Biochemist: The target is a ubiquitin-like domain-containing protein from Gemmatimonadaceae.

Target sequence: MSGFPNTLRVRPGILSVTPNGAPAVWTLRVQAADAWDAVRVECTPDTTVRAMKQAAMADLLPDIEHHEQYLVKLRGAEIFNEALTLQQAGALNASTLFLTSRRRRPVR

Starting minibinder: SFAEELNEVERIIAESAFAVVDDPNASPEEKRAARRANYLYFGESLSEEQFRRIIELAKRHISRGFNYIRFIIELDRLLRELLQ

Here is the predicted structure of the unmutated complex.
């Protein structure tokens, strides 16, 4: 997959979200459609979707206090049980996860 | 695997859409297409068959010398056709 420009909009820095202080072994990309922005998250396969979501939203969408108004998608499908680990939800190292508002209406 | 292939294509889509929006040489129409393609991909549920068609599109663009504006324009069209 060569030839991509190195102009991608990803915030500098990396969020660290590891359970019980475990060393990070995955790096994910979390994108927020409403912010037109993305952040890298260092984590583990055992990091929960909820923990990842909370950390990413605090960085990407700091004005949103009610995180339940947003959903997480992986490969186009909502992860309904956010207590699942990233591995249980089907994520892999280098996966991209998407945050979208539940209030968005279907495409008009 | 299919999951790994999807992860790579999703990265390409997301990176291309942001690249178009940030490209000073992209037209307003091209930037709208990028925003719309990104919205449709994230905001809609897609079937495995629809994902495979998107993967095929990405592979064709990669094989022909990848251009992210051209890819995003064609992706926007495909998504709009799939989701009618």
């Amino acid at each position: 997959m060569s030839g991509f420009p190195n102009t991608l909009r990803v915030r500098p820095g990396i969020l660290s979200v590891t359970p019980n202080g475990a060393p990070a072994v995955w790096t994910l990309r979390v994108q927020a459609a409403d912010a037109w922005d993305a952040v890298r998250v260092e984590c583990t396969p055992d990091t929960t979707v909820r923990a990842m979501k909370q950390a990413a939203m605090a960085d990407l969408l700091p004005d949103i206090e009610h995180h339940e108004q947003y959903l997480v998608k992986l490969r186009g499908a909502e992860i309904f049980n956010e207590a699942l680990t990233l591995q249980q939800a089907g994520a892999l190292n280098a996966s991209t996860l998407f945050l979208t508002s539940r209030r968005r209406r279907p495409v008009r | 695997s299919f999951a790994e292939e999807l992860n790579e294509v999703e990265r390409i889509i997301a990176e291309s859409a942001f690249a178009v929006v940030d490209d000073p040489n992209a037209s307003p129409e091209e930037k709208r297409a990028a925003r719309r393609a990104n919205y449709l991909y994230f905001g809609e549920s897609l079937s495995e068959e629809q994902f495979r068609r998107i993967i095929e599109l990405a592979k064709r663009h990669i094989s022909r010398g990848f251009n992210y504006i051209r890819f995003i324009i064609e992706l926007d069209r495909l998504l709009r056709e799939l989701l009618q």

Structural biologist: All the structures and outcomes we discuss are computed predictions, plausible but unconfirmed by measurement.

Biochemist: What does A14→L/N38→W do to the binder?

Structural biologist: It is predicted to impair binding. Originally, A14 in helix 1 grazes target R29 and Q31, while N38 in helix 2 hydrogen-bonds to target Q31 and rests against W36. The variant has no reliable placement. Crowding is plausible, but neither mutation can be singled out.

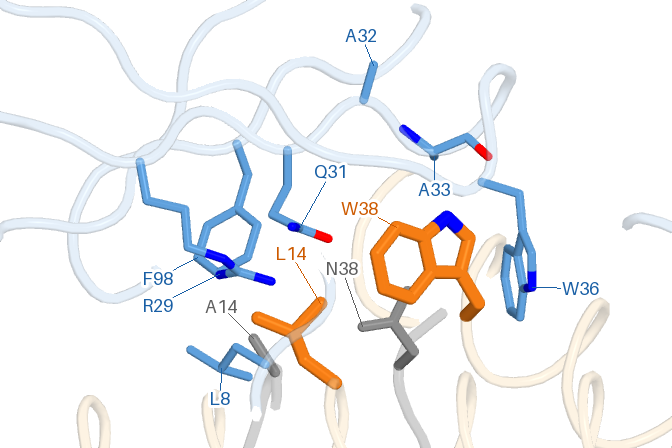
A14→L/N38→W near target R29, Q31 and W36, with old side chains gray, new ones orange and target residues blue. Dashes in these pictures mark polar contacts in a single prediction; only those that persist from model to model count as bonds in the text.

Biochemist: And E44→D, in a loop?

Structural biologist: Predicted binding is about the same. Glutamate skims target K73, G76 and P106, whereas aspartate forms a salt bridge with target R108. Other contacts come and go, and the starting design remains the incumbent.

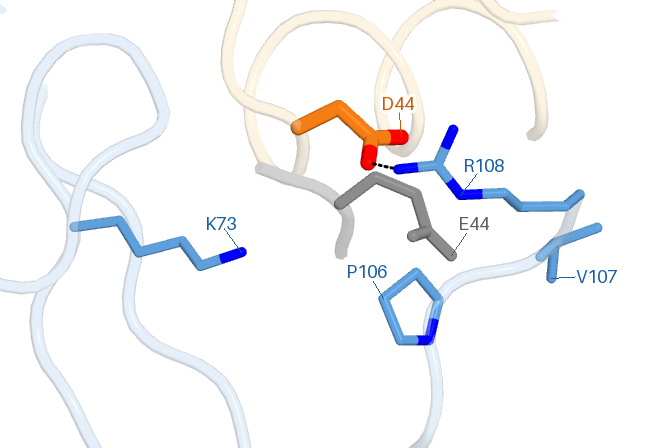
E44→D beside target K73, P106 and R108.

Biochemist: What about D22→P in helix 1?

Structural biologist: It is predicted to destabilize the complex. D22 makes a salt bridge with target R9. Proline removes the charge and may distort the helix, though the variant's position is too uncertain to tell.

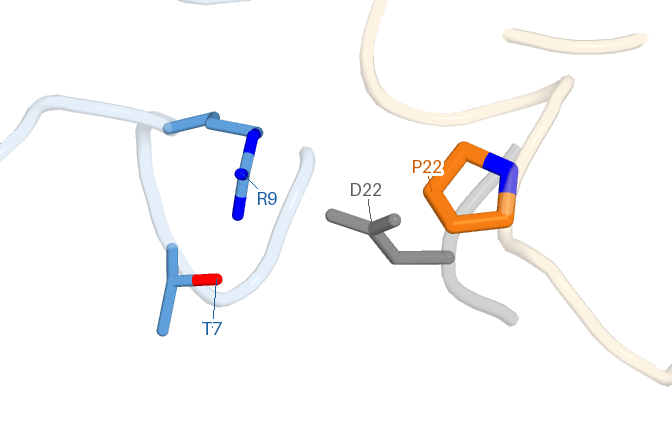
D22→P near target T7 and R9.

Biochemist: How does E10→D fare, in the same helix?

Structural biologist: It comes out ahead in the prediction and becomes the incumbent. Glutamate lies against target R75 and hydrogen-bonds to its backbone; the shorter aspartate only brushes target R75 and T96. Those contacts don't explain the gain.

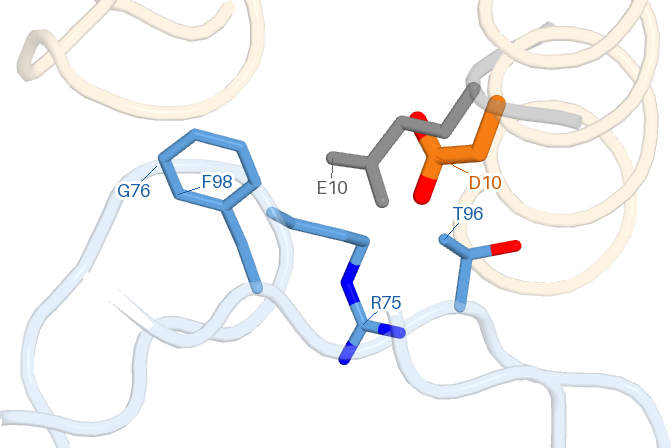
E10→D with target R75 and T96.

Biochemist: What happens with N7→Y/N38→L?

Structural biologist: It is a far poorer predicted binder, with no dependable binding geometry. In the incumbent, N7 in helix 1 hydrogen-bonds to target R75, S95 and the N93 backbone, and binder N38 to target Q31. Replacing both small amides probably disrupts these polar contacts.

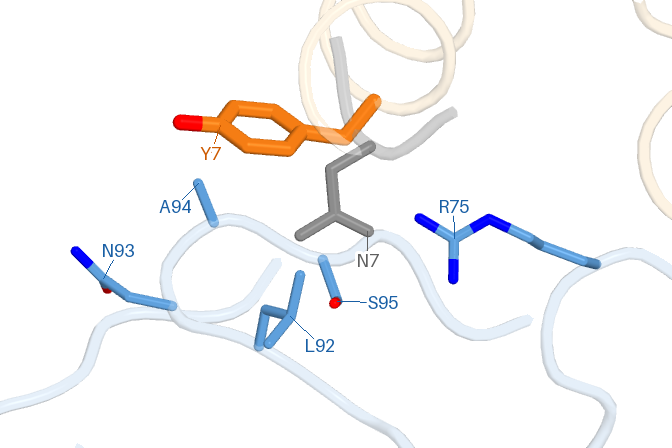
N7→Y among target R75, N93 and S95.

Biochemist: And F18→I/G43→D?

Structural biologist: The prediction is essentially unchanged, so neither is kept. In helix 1, isoleucine retains phenylalanine's contacts with target W36 and D37 but loses R9 and A38. In the loop, aspartate keeps glycine's backbone hydrogen bond to target K73 and adds a salt bridge. A loss and a gain may cancel.

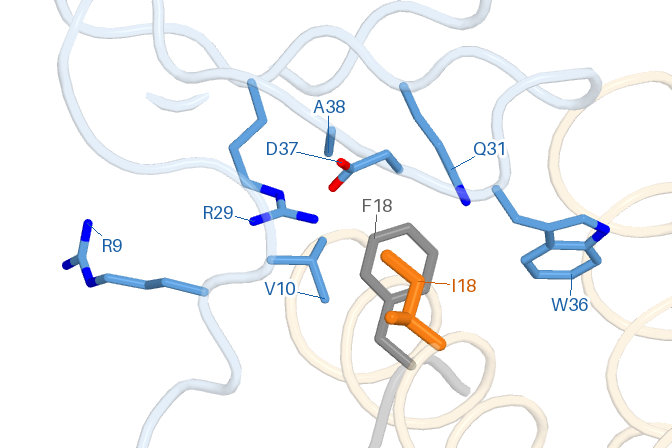
F18→I beside target R9, W36, D37 and A38.

Biochemist: What does N7→E/L40→P do?

Structural biologist: It is predicted to diminish binding sharply, and the variant cannot be placed reliably. Glutamate may upset N7's hydrogen bonds, while proline may break helix 2 where L40 meets target V107. Either could be responsible.

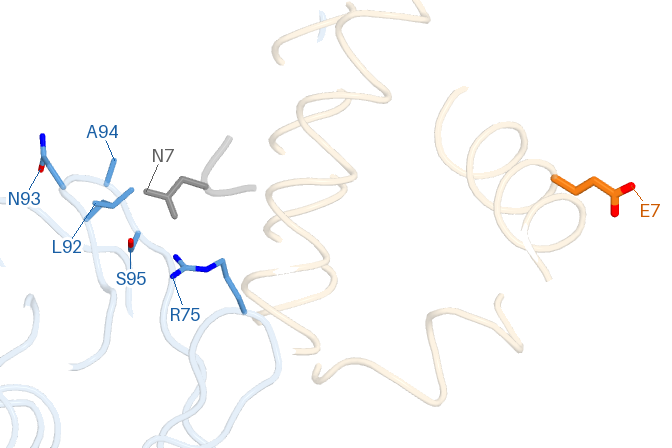
N7→E laid onto the earlier design's pose, near target R75, N93 and S95.

Biochemist: What about F51→E in helix 3?

Structural biologist: It comes out roughly level in the prediction, and the incumbent stays. The ring lies against target R75, while glutamate finds no lasting partner despite its complementary charge.

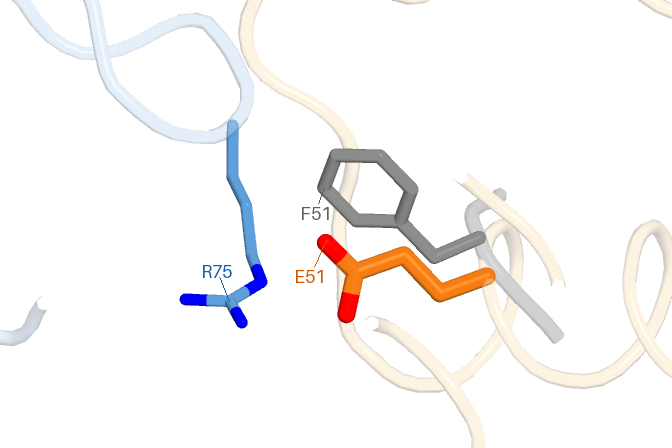
F51→E beside target R75.

Biochemist: And F18→N/Y39→R?

Structural biologist: It falls far behind in the prediction, leaving the binding arrangement uncertain. F18 covers the patch around target W36, and Y39 in helix 2 touches target A33 and hydrogen-bonds to the R105 backbone. Trading both rings for polar side chains probably sacrifices packing.

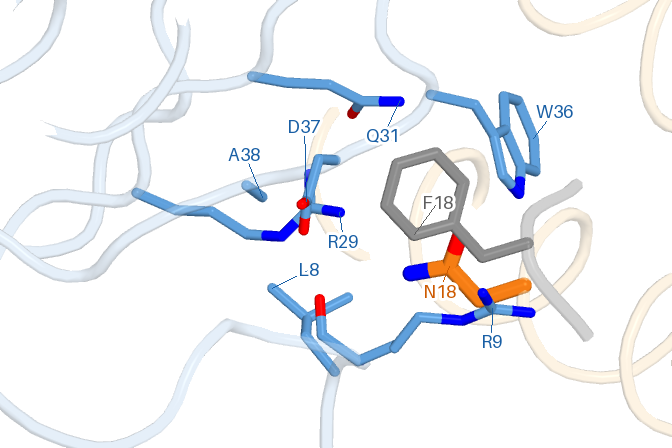
F18→N near target R9, W36 and A38.

Biochemist: How does D22→S fare?

Structural biologist: It is predicted to impair binding severely, and no trustworthy placement emerges. Like proline, serine cannot form the salt bridge to target R9, which suggests that the charge matters here.

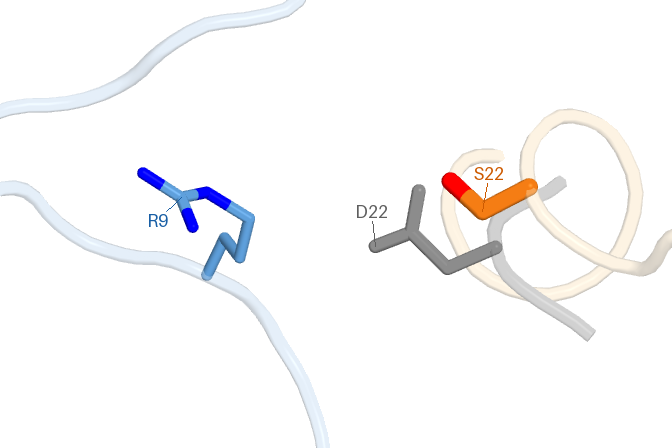
D22→S with target R9.

Biochemist: What happens with H61→N in helix 3?

Structural biologist: It is predicted to improve binding and is carried forward. Neither residue steadily contacts the target, so the effect is presumably indirect. Elsewhere, binder D10 gains a salt bridge with target R75, and binder Y39 meets target F98.

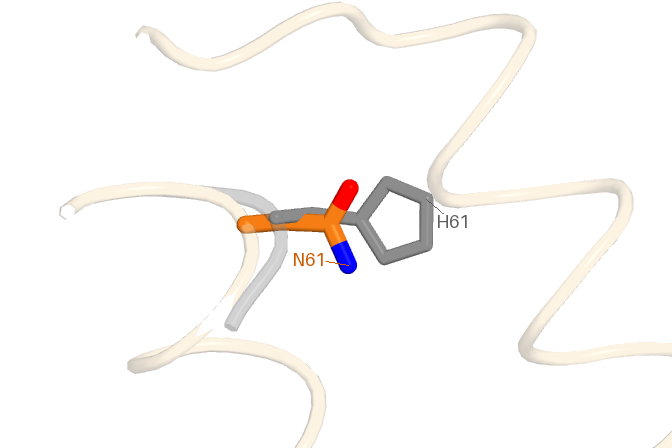
H61→N, with no target residue close enough to draw.

Biochemist: And F51→E on this incumbent?

Structural biologist: Here it is a poorer predicted binder and is dropped. Glutamate only grazes target R75, where the ring used to rest. Binder D10 also loses its salt bridge to that arginine, and binder N7 its hydrogen bond, which may account for the decline.

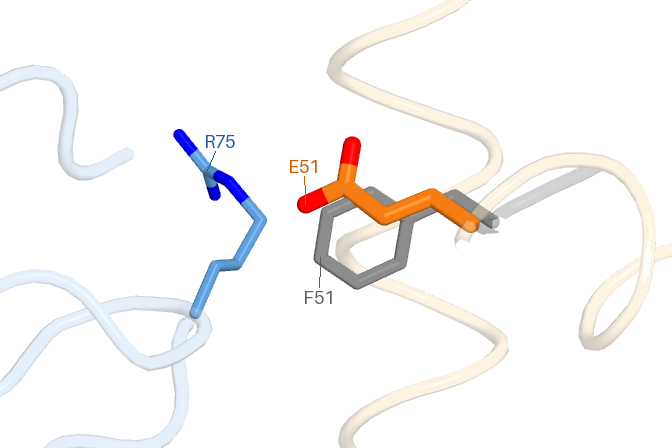
F51→E near target R75.

Biochemist: What about A14→S/F51→E?

Structural biologist: The pair is predicted to stabilize the complex, and both join the incumbent. Where alanine skimmed target Q31, serine hydrogen-bonds to target R29. Binder E15 gains a salt bridge to that arginine, and binder E51 replaces ring packing with one to target R75, although binder N7 loses some hydrogen bonds. Only serine distinguishes this from the previous variant, so it appears to help, at least alongside E51.

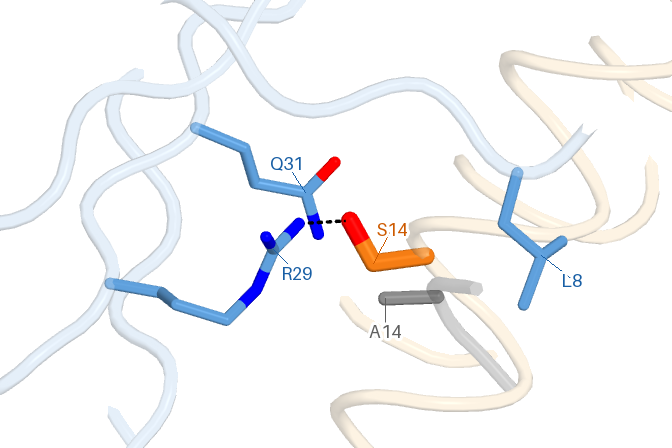
A14→S with target L8, R29 and Q31.

Biochemist: How does A34→L fare in helix 2?

Structural biologist: It comes out far behind in the prediction. Alanine just reaches target W36; leucine presses against it, but the binder shifts and loses contacts with target A33, R75 and A94. The extra bulk probably displaces the helix.

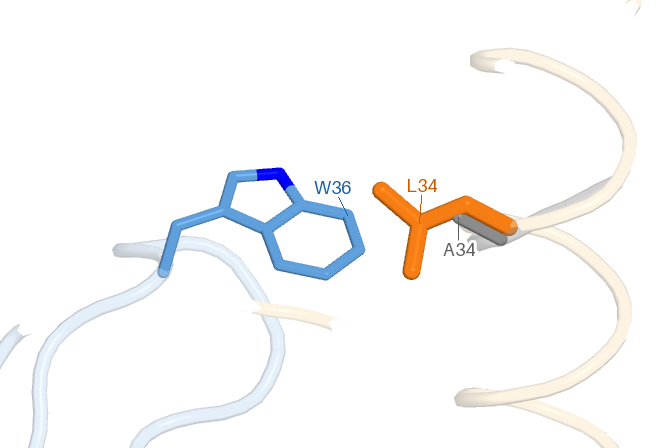
A34→L beside target W36.

Biochemist: And F42→D, in the same helix?

Structural biologist: It is predicted to destabilize the complex greatly. Phenylalanine lies across target strand residues Q31, T96 and F98. Aspartate hydrogen-bonds to target T100 and pairs with R104, but the binder moves and its D10 loses the bridge to target R75. The new polar contacts seemingly cannot replace the ring's packing.

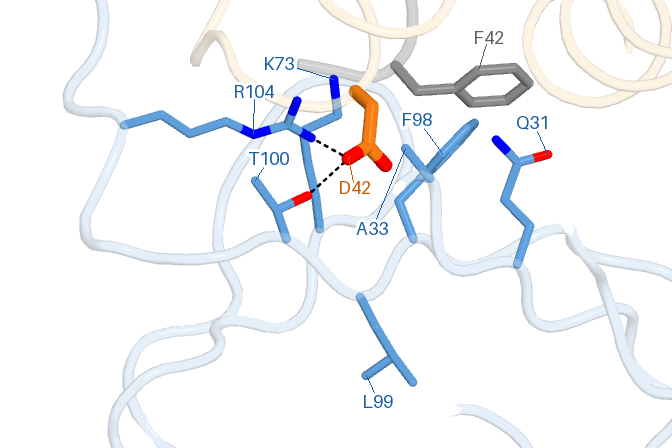
F42→D among target Q31, F98, T100 and R104.

Biochemist: What does I12→W/F42→D do?

Structural biologist: It is a much poorer predicted binder, without a credible docked arrangement. I12 in helix 1 normally sits against target F4. Since F42→D is already very unfavorable alone, tryptophan's own effect is unclear.

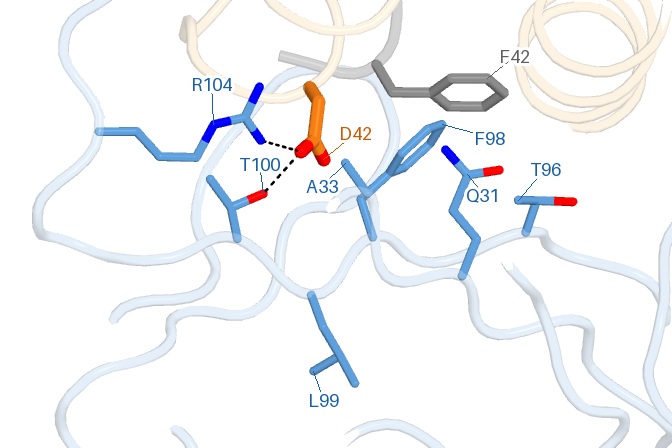
F42→D near target Q31, T96 and F98.

Biochemist: What about I12→K?

Structural biologist: It is predicted to diminish binding greatly. Lysine gives up the contact with target F4 and finds no steady substitute. The binder shifts, losing salt bridges to target R29 and R75, so that hydrophobic contact may help position helix 1.

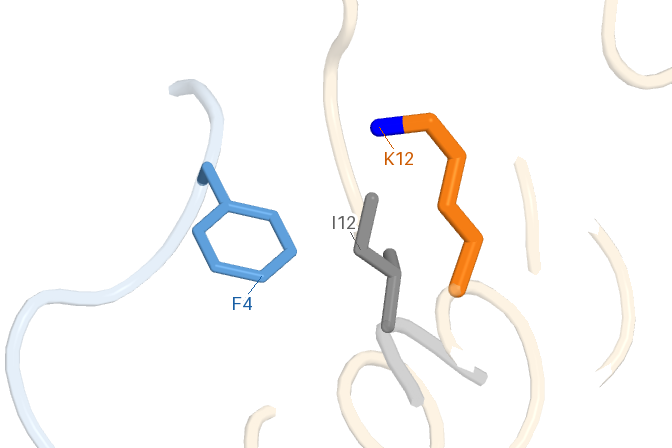
I12→K beside target F4.

Biochemist: And R11→N in helix 1?

Structural biologist: It is predicted to impair binding substantially. Arginine lies along target R29, whereas asparagine only brushes target F4, R29 and T96. Binder F18 also loses contact with target R9. The long side chain may provide useful packing despite the like charges.

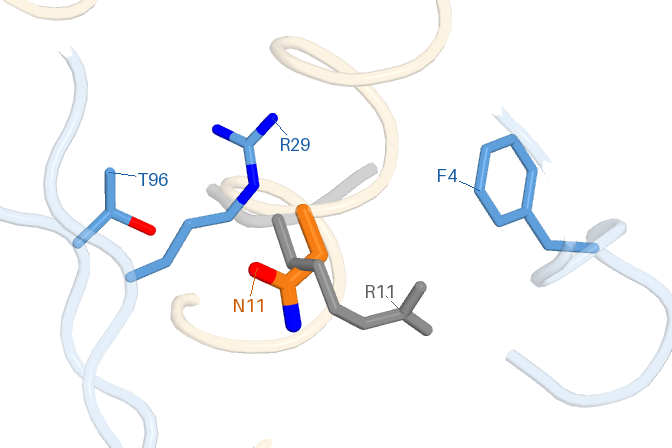
R11→N with target F4, R29 and T96.

Biochemist: Which design is best overall?

Structural biologist: The one carrying E10→D/A14→S/F51→E/H61→N, a far better predicted binder than the start, with a confidently modelled interface.

Its sequence: SFAEELNEVDRIISESAFAVVDDPNASPEEKRAARRANYLYFGESLSEEQERRIIELAKRNISRGFNYIRFIIELDRLLRELLQ

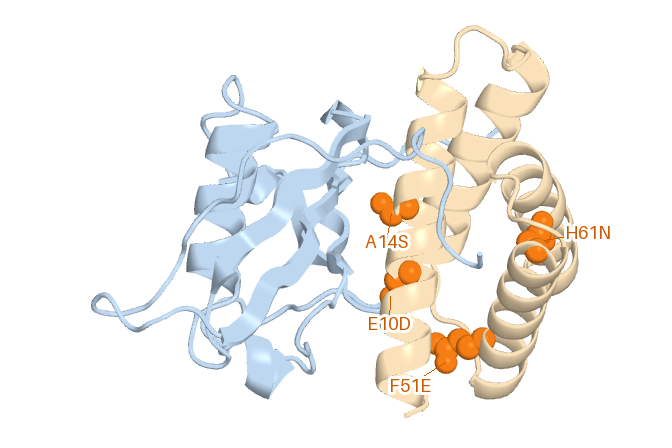
The final complex, with the target pale blue, the binder pale orange and the mutated side chains as orange spheres.

Biochemist: So what does this target want from a binder?

Structural biologist: The predictions favor acidic partners for its arginines: binder D22 for target R9, binder E15 for target R29, and binder D10 and E51 for target R75, though E51 comes out ahead only with S14. They also favor small hydrogen-bonding side chains at binder N7, S14 and N38, facing the target's N93 backbone, R29 and Q31, respectively.

For packing, they favor binder aromatics F18 near target W36 and Y39 and F42 near target F98, hydrophobic binder I12 against target F4, and long binder R11 beside target R29. They argue against neutralizing binder position 22, charging 12 or 42, shortening 11, enlarging 34, and probably putting proline in the interface helices. A new contact alone is no guarantee of better predicted binding, especially if the binder moves to make it.